Tuning a nanobody against a YcnI-like protein

The target is a YcnI-like domain-containing protein from Betaproteobacteria, possibly just one domain of it, and the binder is a nanobody. Every structure and binding effect described here comes from computation rather than experiment.

Target sequence: MIRSAVVLALLAGSAQAHVMLQQKYAPAGSDYKAVFQVAHGCDGAATTGLRVIVPAGVTMAKPAARAGWKLDIETAADQRVTAVRWHGGTLPDTQFDEFAMLLSLPAEAGKLYFKVEQWCGKRKIGWTGIPVAGQAEPEHPAPVLELAPAAGSGHHHH

Starting design: QVQLQESGGGLVQAGGSLRLSCAASGTIFSDNFMGWYRQAPGKERELVAGIFRVGVAEYADSVKGRFTISRDNAKNTVYLQMNSLKPEDTAVYYCAVTELYPGDYLSKTRYWGQGTQVTVSS

Predicted complex (target, then binder):
């Protein structure tokens, strides 16, 4: 007995149904097209809603329209977009799709986490986990964008 | 905690090449951005090139096509290959490591080397 086919099962489990960003790296202070990829529903059920919380420091967020989906844009009192929700559509579990928005990114290098709520009818999966150093990875991690210091263009102000 | 040692600077004729190395010692958080910055007399320090652990690189417009950044993660070492050097590339070149801890996009720690002089004669 070799050991285990268990190892093979663990490998198959590593390619999960996470909501993910297509592009995981960008210069700080740039204009960026966020593309959230949804490749699975919720335990086989179709995705019917996706709400993305726009992190602090993003100064402009403009979501893409989608045929067959209603779009809600949530704003703070100062008119900053704080969340975007696509809903009322249907993305079968056997298909994938992309939900996009244009962003003006913060000027500082670092990590930018996008908390996402995925709805499958009345069920919700929260992709909101943020890793803590020294602890196990979250079961449902938030998509992350890593921001490099801007090359060449940021030197005039620092 | 973290110490950076640059090497490979010197005097070179215009059109020549130099290869800079920067070795980091000490414990470095694995998710990091290693970069080269330069400062000429009377000018502000500017990012020349940088590279994430996974190999995604960024370059200043003024060096694209001439400079190549790479890294060896096993040695915690970053390299800058500088080709087709011009007199305006003359500067002190500094290595820096920016640690990218999870949980706060503004939370980063940066360590600097002592600098190495690059002089390009016309």
């Amino acid at each position: 007995m070799i050991r285990s086919a268990v190892v093979l099962a663990l490998l198959a489990g590593s390619a999960q149904a996470h909501v993910m960003l297509q592009q995981k790296y960008a210069p700080a202070g740039s204009d960026y097209k966020a593309v959230f990829q949804v490749a699975h529903g919720c335990d086989g059920a179709a995705t019917t809603g996706l709400r993305v919380i726009v992190p602090a420091g993003v100064t402009m967020a403009k979501p893409a329209a989608r045929a067959g989906w209603k779009l809600d844009i949530e704003t703070a009192a100062d008119q900053r977009v704080t969340a975007v929700r696509w809903h009322g559509g249907t993305l079968p579990d056997t298909q994938f799709d992309e939900f996009a928005m244009l962003l003006s990114l913060p000027a500082e290098a670092g990590k930018l986490y996008f908390k996402v709520e995925q709805w499958c009818g009345k069920r919700k999966i929260g992709w909101t986990g943020i890793p803590v150093a020294g602890q196990a990875e979250p079961e449902h991690p938030a998509p992350v964008l890593e921001l490099a210091p801007a090359a060449g263009s940021g030197h005039h102000h620092h | 905690q973290v110490q950076l040692q640059e090497s490979g600077g010197g005097l070179v004729q215009a059109g020549g090449s130099l290869r800079l190395s920067c070795a980091a010692s000490g414990t470095i958080f694995s998710d990091n951005f290693m970069g080269w910055y330069r400062q000429a007399p009377g000018k502000e320090r500017e990012l020349v090139a940088g590279i994430f652990r996974v190999g995604v690189a960024e370059y200043a417009d003024s060096v694209k096509g001439r400079f190549t950044i790479s890294r060896d993660n096993a040695k915690n070492t970053v390299y800058l290959q500088m080709n087709s050097l011009k007199p305006e590339d003359t500067a002190v070149y500094y290595c820096a490591v920016t640690e990218l801890y999870p949980g706060d996009y503004l939370s980063k720690t940066r360590y600097w080397g002592q600098g190495t002089q690059v002089t390009v004669s016309s």

Numbering runs sequentially along each chain, with no antibody scheme. The starting design lays CDR2 across two target strands, with F52, V54 and V56 gathered around the target's Y25 and E58 against its P27. In CDR1, D31 forms a salt bridge with the target's K111, and F33 rests on its A148 and P149. CDR3 reaches the target's 106–112 stretch and P131, while framework residue L47 touches its A151. Each variant is built on the best design so far, called the parent, and compared with it.

Problem: Is the D31T variant predicted to bind the target more tightly than the parent?

Solution: No, far less tightly. The binder's D31 pairs with the target's K111, though it also sits near the like-charged E146. With threonine, no reliable binding pose emerges. The salt bridge seems to be worth more than any relief from repulsion.

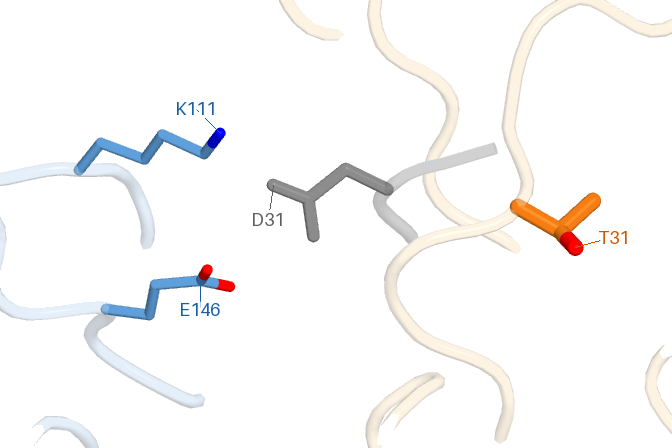
D31T laid onto the parent's pose beside target K111 and E146, with the old side chain gray, the new one orange and target residues blue. Throughout, dashed lines are the polar contacts of just the one model drawn; the description keeps to bonds found in a majority of the models.

Problem: Is the F33L variant worth synthesizing if the goal is tighter binding?

Solution: No, it is expected to bind much worse. The binder's F33 lies against the target's A148 and P149, and with leucine the complex has no dependable pose. Aromatic rings stack well on proline, so this spot may need a flat face as well as hydrophobicity.

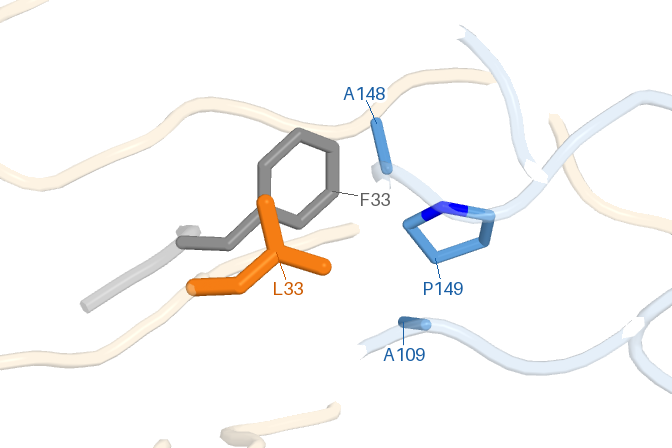
F33L with target A109, A148 and P149.

Problem: Is the Y101P/K108Y variant predicted to be a poorer binder than the parent?

Solution: No, it is a better one, and it becomes the parent. In CDR3, position 108 gives up a salt bridge with the target's E108 but stays against its A109, while position 101 only grazes the target's K111 either way. The pose shifts: the binder's G103 gains a backbone hydrogen bond to target Y113, P102 moves from target P131 to A133, and Y105 loses its backbone bond with target K111. Proline may stiffen the loop usefully, but neither substitution can be credited alone.

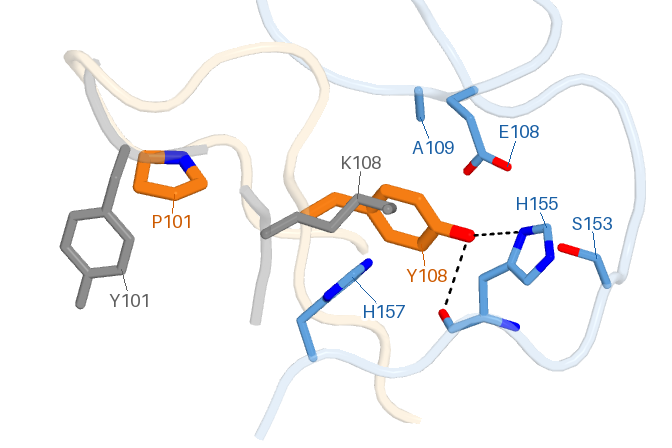
Y101P/K108Y with target E108, A109 and the C-terminal residues S153, H155 and H157.

Problem: Would the binder be expected to bind better or worse after L100Q/L106Y?

Solution: Much worse. In the parent, L100 sits on the target's G110 and E146, and L106 touches its P106 and L112 while making a backbone hydrogen bond with K111. The new glutamine only brushes target K111, the tyrosine finds no lasting contact, and the pose shifts. New contacts near the target's 148–151 stretch apparently cannot make up for the loosened CDR3.

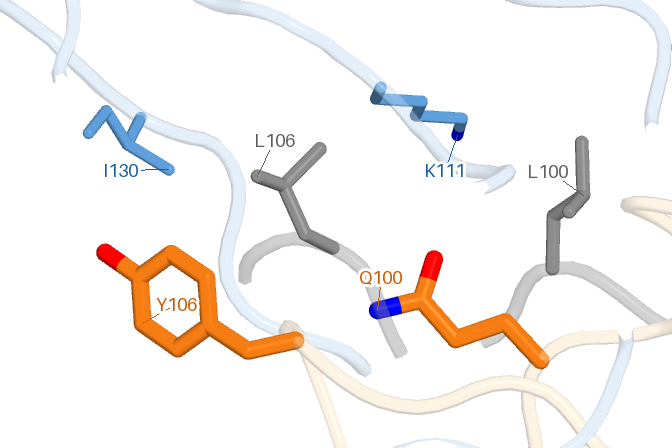
L100Q/L106Y near target K111 and I130, with the parent laid onto the variant's pose.

Problem: Does the D31F/G103S/Y105R variant bind more tightly than the parent in the model?

Solution: No, far less tightly, and its placement is uncertain. The substitutions remove D31's charge, add a side chain where G103 bonds to the target's Y113, and replace the ring of Y105, which lies on target P55, A56 and L112. Given D31T, the lost salt bridge could be explanation enough.

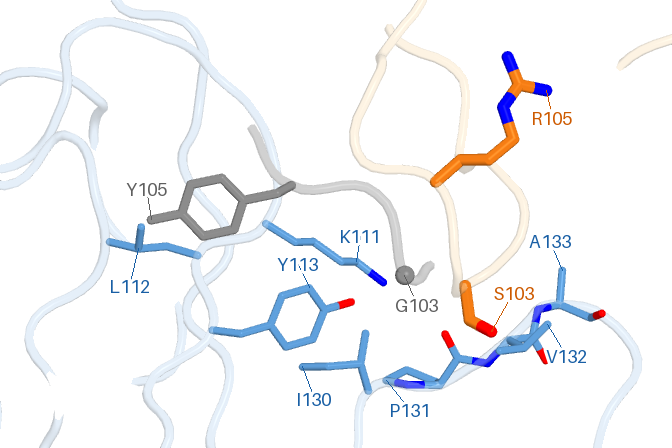
G103S and Y105R laid onto the parent's pose, near target K111 to Y113 and I130 to A133.

Problem: Do the predictions make E58F/L100K/Y111R worth synthesizing?

Solution: No, it probably binds far worse, and no trustworthy pose is found. In the parent, E58 touches the target's P27, L100 touches its G110 and E146, and the binder's Y111 has no stable contact. A lysine at 100 would bring positive charge close to the target's K111, but this variant cannot separate the three effects.

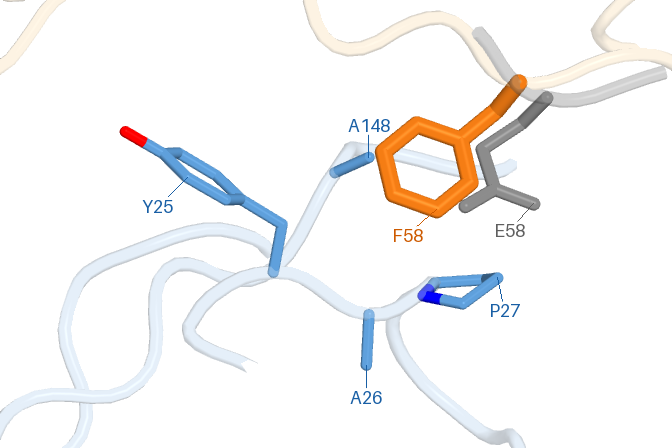
E58F with target Y25, A26, P27 and A148.

Problem: Is the Y105F variant a poorer binder than the parent, as computed?

Solution: No, an equivalent one, so the parent stays. The binder's Y105 touches target P55, A56 and L112 and hydrogen-bonds to the backbone of A56. Phenylalanine loses these contacts and settles on target Y113 instead, suggesting that the hydrogen bond is dispensable.

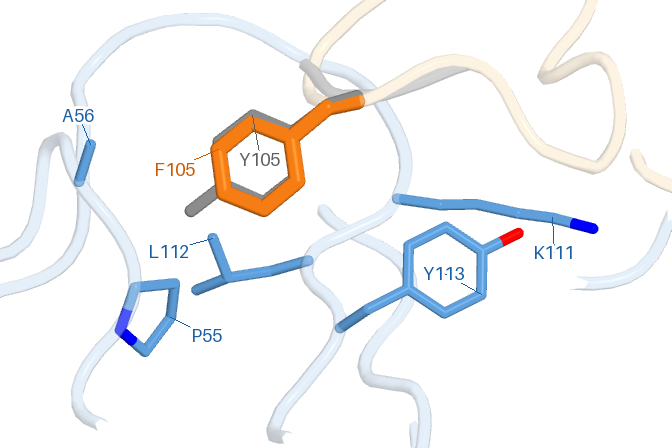
Y105F with target P55, A56, K111, L112 and Y113.

Problem: Would predicted binding be better or worse after D31Y/S107W?

Solution: Far worse, with no convincing pose. The binder's D31 again loses the charge that pairs with target K111, while S107, which just skims target A109 and G110, becomes very bulky. Tryptophan may crowd that loop, but the common thread with earlier variants is the missing aspartate.

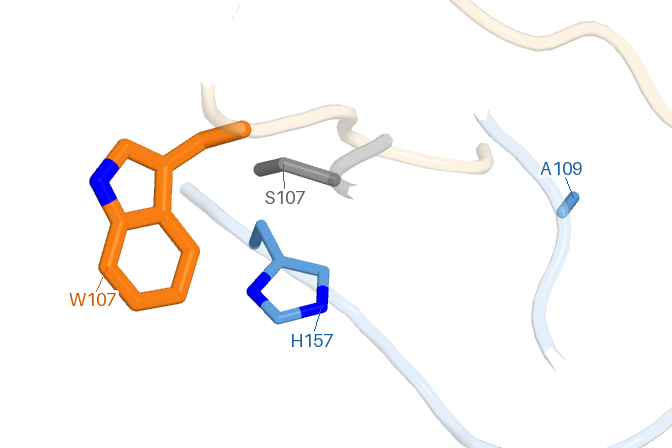
S107W laid onto the parent's pose, near target A109 and H157.

Problem: Is the E58F variant expected to bind more tightly than the parent?

Solution: Yes, more tightly, and it becomes the parent. Glutamate at this CDR2 position touches only the target's P27, whereas phenylalanine covers Y25, A26, P27 and A148. That patch is largely nonpolar, which plausibly suits a ring better than a charge. The binder's Y108 also picks up a hydrogen bond to the backbone of target G154. The earlier loss with E58F/L100K/Y111R now points to one or both of the added positive residues.

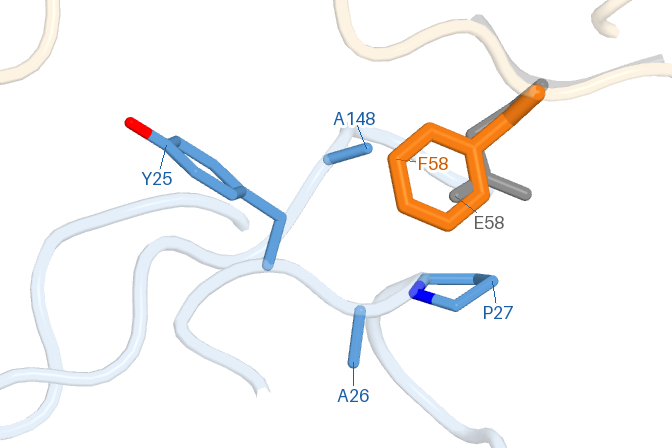
E58F against target Y25, A26, P27 and A148.

Problem: Is T98L/L100V/D104F worth making for tighter binding?

Solution: No, it is predicted to bind much worse. The binder's position 98 stays on target P149, but the shorter V100 no longer reaches target A109. F104 gives up the aspartate's salt bridge with target K115 and its contact with I130, and only grazes K111 and Y113. The lost charge pair is a likely cause, though it is not isolated.

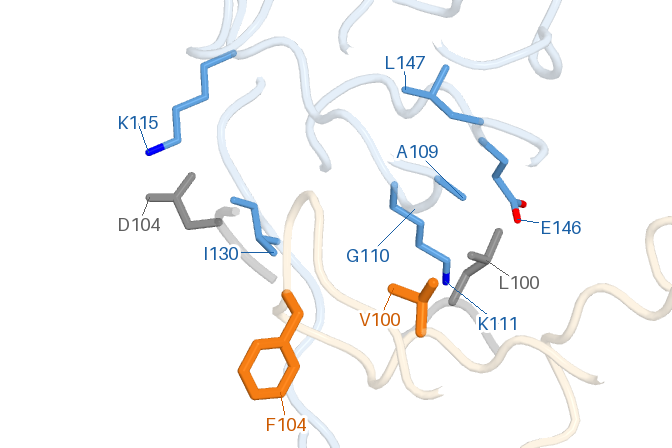
L100V and D104F with target A109 to K111, K115, I130, E146 and L147.

Problem: Is the P102A/D104E/Y105K variant modelled as a poorer binder than the parent?

Solution: No, as a better one, and all three substitutions carry forward. The binder's A102 keeps the proline's contact with target P131 and adds Y113. E104 preserves both the salt bridge with target K115 and the contact with I130. Position 105 has no stable contact in this parent or in the variant. Elsewhere, L47 gains target A151 and Y108 loses its bond to target G154. A better-seated CDR3 tip is plausible, but these modest changes do not single out a cause.

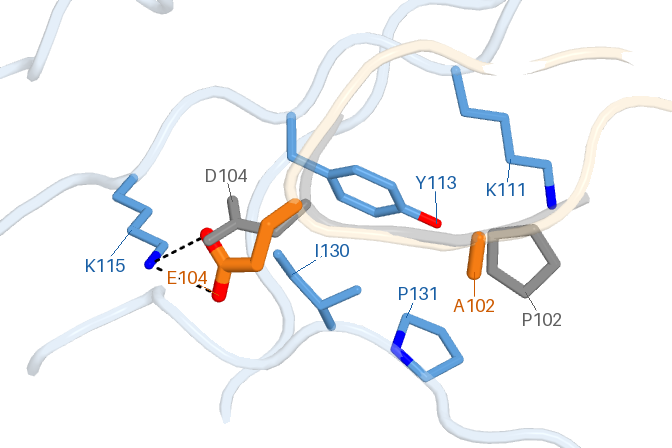
P102A and D104E with target K111, Y113, K115, I130 and P131.

Problem: Would the binder be predicted to bind better or worse after L106A?

Solution: Neither, it should be similar, and the parent is kept. The binder's L106 touches target P106, G110, K111, L112 and L147, while alanine retains only G110. New contacts between the binder's Y108 and the target's E108, including a hydrogen bond, may compensate. A well-connected side chain is not necessarily an essential one.

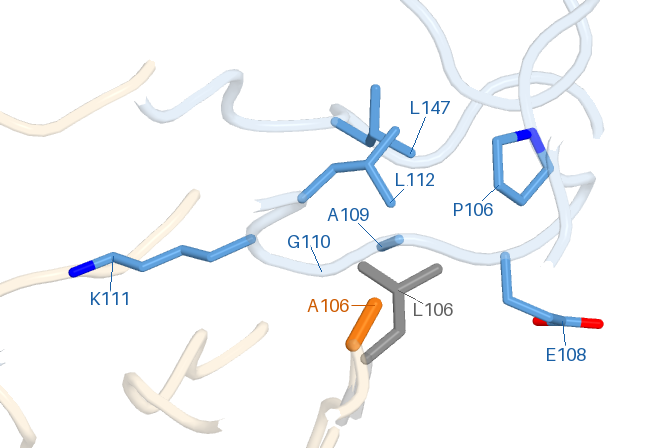
L106A with target P106, E108 to L112 and L147.

Problem: Does the model have T98D/P101G binding more tightly than the parent?

Solution: No, less tightly. Before and after, the binder's position 98 just brushes target P149 and position 101 just brushes target K111. The losses occur elsewhere: L100 leaves target A109, A102 leaves P131 and R110 leaves P149. Glycine may loosen CDR3, or aspartate may sit poorly beside a nonpolar proline.

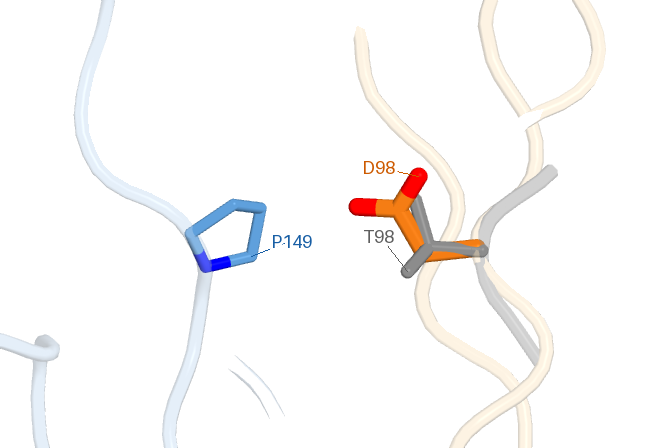
T98D beside target P149.

Problem: Is the E104W/L106D variant worth synthesizing, going by the predictions?

Solution: No, it probably binds far worse. The pose shifts, and W104 leaves the target's K115 and I130 to occupy much of the site that the binder's L106 held, around target P106 and L112. D106 makes no lasting contact. Since alanine is tolerated at 106, the likelier costs are the lost salt bridge and a charge ill-suited to that nonpolar site.

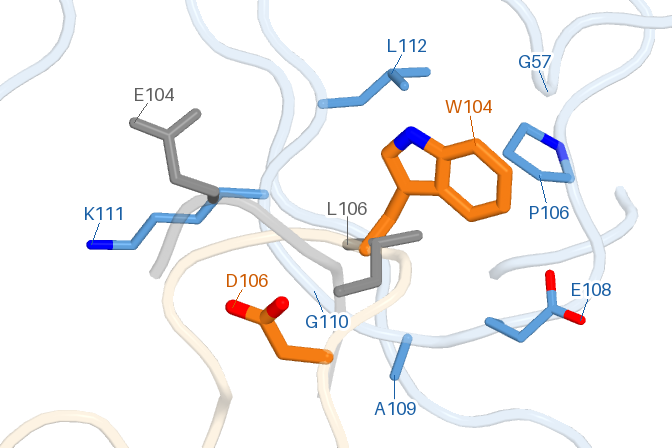
E104W/L106D with target G57, P106 and E108 to L112, with the parent laid onto the variant's pose.

Problem: Is the P101S/Y108F variant expected to be a poorer binder than the parent?

Solution: No, an equivalent one, so the parent stands. The binder's S101 grazes target K111 as proline does, and F108 rests on target A109 as tyrosine does. Proline's rigidity therefore does not look essential here.

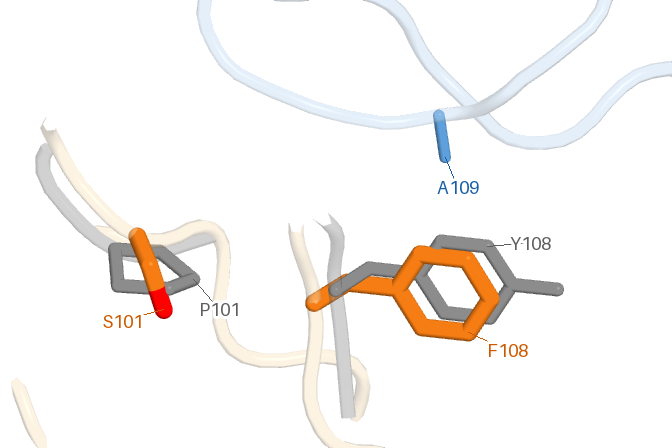
P101S/Y108F with target A109.

Problem: Would modelled binding be better or worse after F58Q/K105Y?

Solution: Worse, apparently. The binder's Q58 keeps target P27, reaches A151 and hydrogen-bonds to the backbone of P149, but abandons Y25, A26 and A148. Y105 regains its hydrogen bond to target A56 and its contact with L112. Two added hydrogen bonds do not rescue the variant, and given the gain from E58F, losing that ring is the likelier cause.

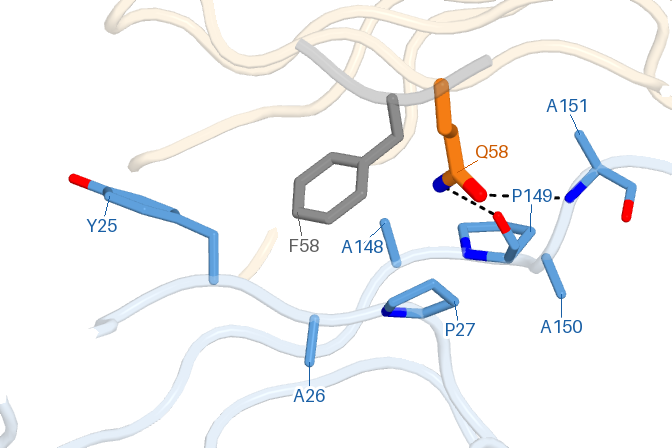
F58Q with target Y25 to P27 and A148 to A151.

Problem: Is the A102S/G103P variant predicted to bind more tightly than the parent?

Solution: No, far less tightly. The binder's S102 loses alanine's contacts with target Y113 and P131. P103 presses on target I130, which glycine only skims, but the pose shifts and L100 leaves target A109. Proline may forbid a turn that glycine allows, and serine may suit the nonpolar surface less well.

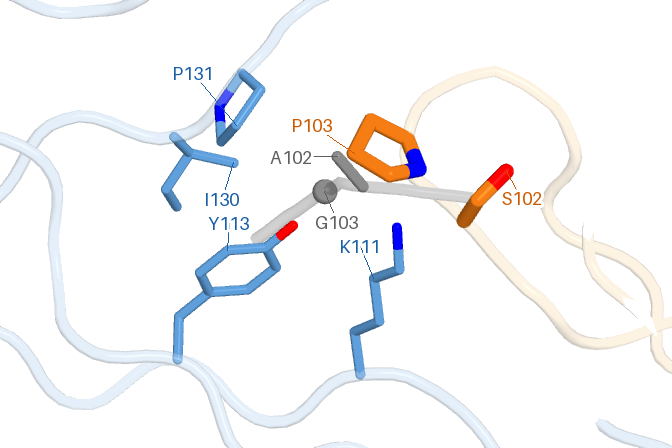
A102S/G103P with target K111, Y113, I130 and P131.

Problem: Is Y108F alone worth synthesizing for tighter binding?

Solution: Probably not, as predicted binding looks unchanged, and the parent is kept. Either ring at the binder's position 108 rests on target A109. As with P101S/Y108F, the hydroxyl seems to add little.

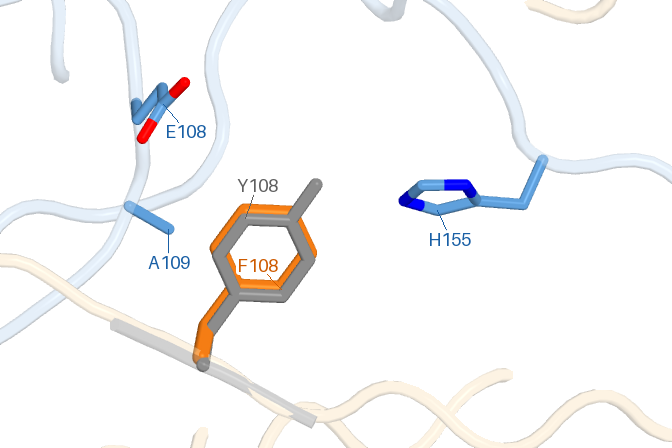
Y108F with target E108, A109 and H155.

The best design overall is E58F/Y101P/P102A/D104E/Y105K/K108Y. It has a confidently modelled interface and is predicted to bind far better than the starting design.

Final design: QVQLQESGGGLVQAGGSLRLSCAASGTIFSDNFMGWYRQAPGKERELVAGIFRVGVAFYADSVKGRFTISRDNAKNTVYLQMNSLKPEDTAVYYCAVTELPAGEKLSYTRYWGQGTQVTVSS

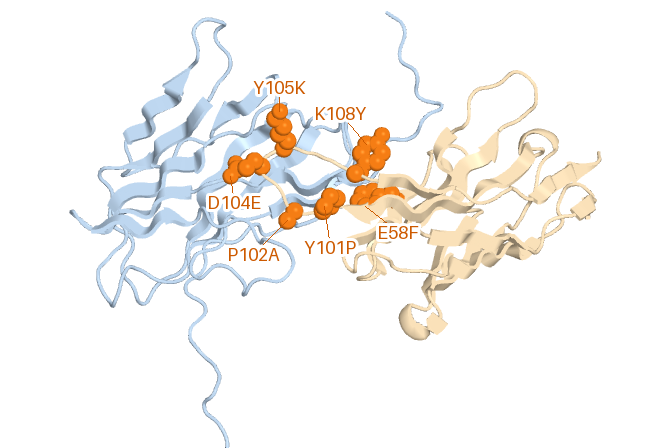
The whole final complex, with the target pale blue, the binder pale orange and the side chains that differ from the start as orange spheres.

For this target, the predictions favor aromatic rings over a nonpolar patch, backed by two salt bridges. The binder's F33 and F58 cover the target's Y25 to P27, A148 and P149, alongside the untested F52, V54 and V56. Acidic residues at binder positions 31 and 104 pair with target K111 and K115. Every variant lacking either acid is predicted to bind far worse, though only D31 is tested alone.

In CDR3, the predictions lean toward leucine at 100, a small nonpolar residue at 102 and glycine at 103, all on the evidence of combined substitutions. There is more freedom at 101, 105 and 108, and 106 accepts alanine. The changes to avoid are removing either acid, replacing the rings at 33 or 58, and, less certainly, putting polar or charged residues at 100 or 106 or a proline at 103.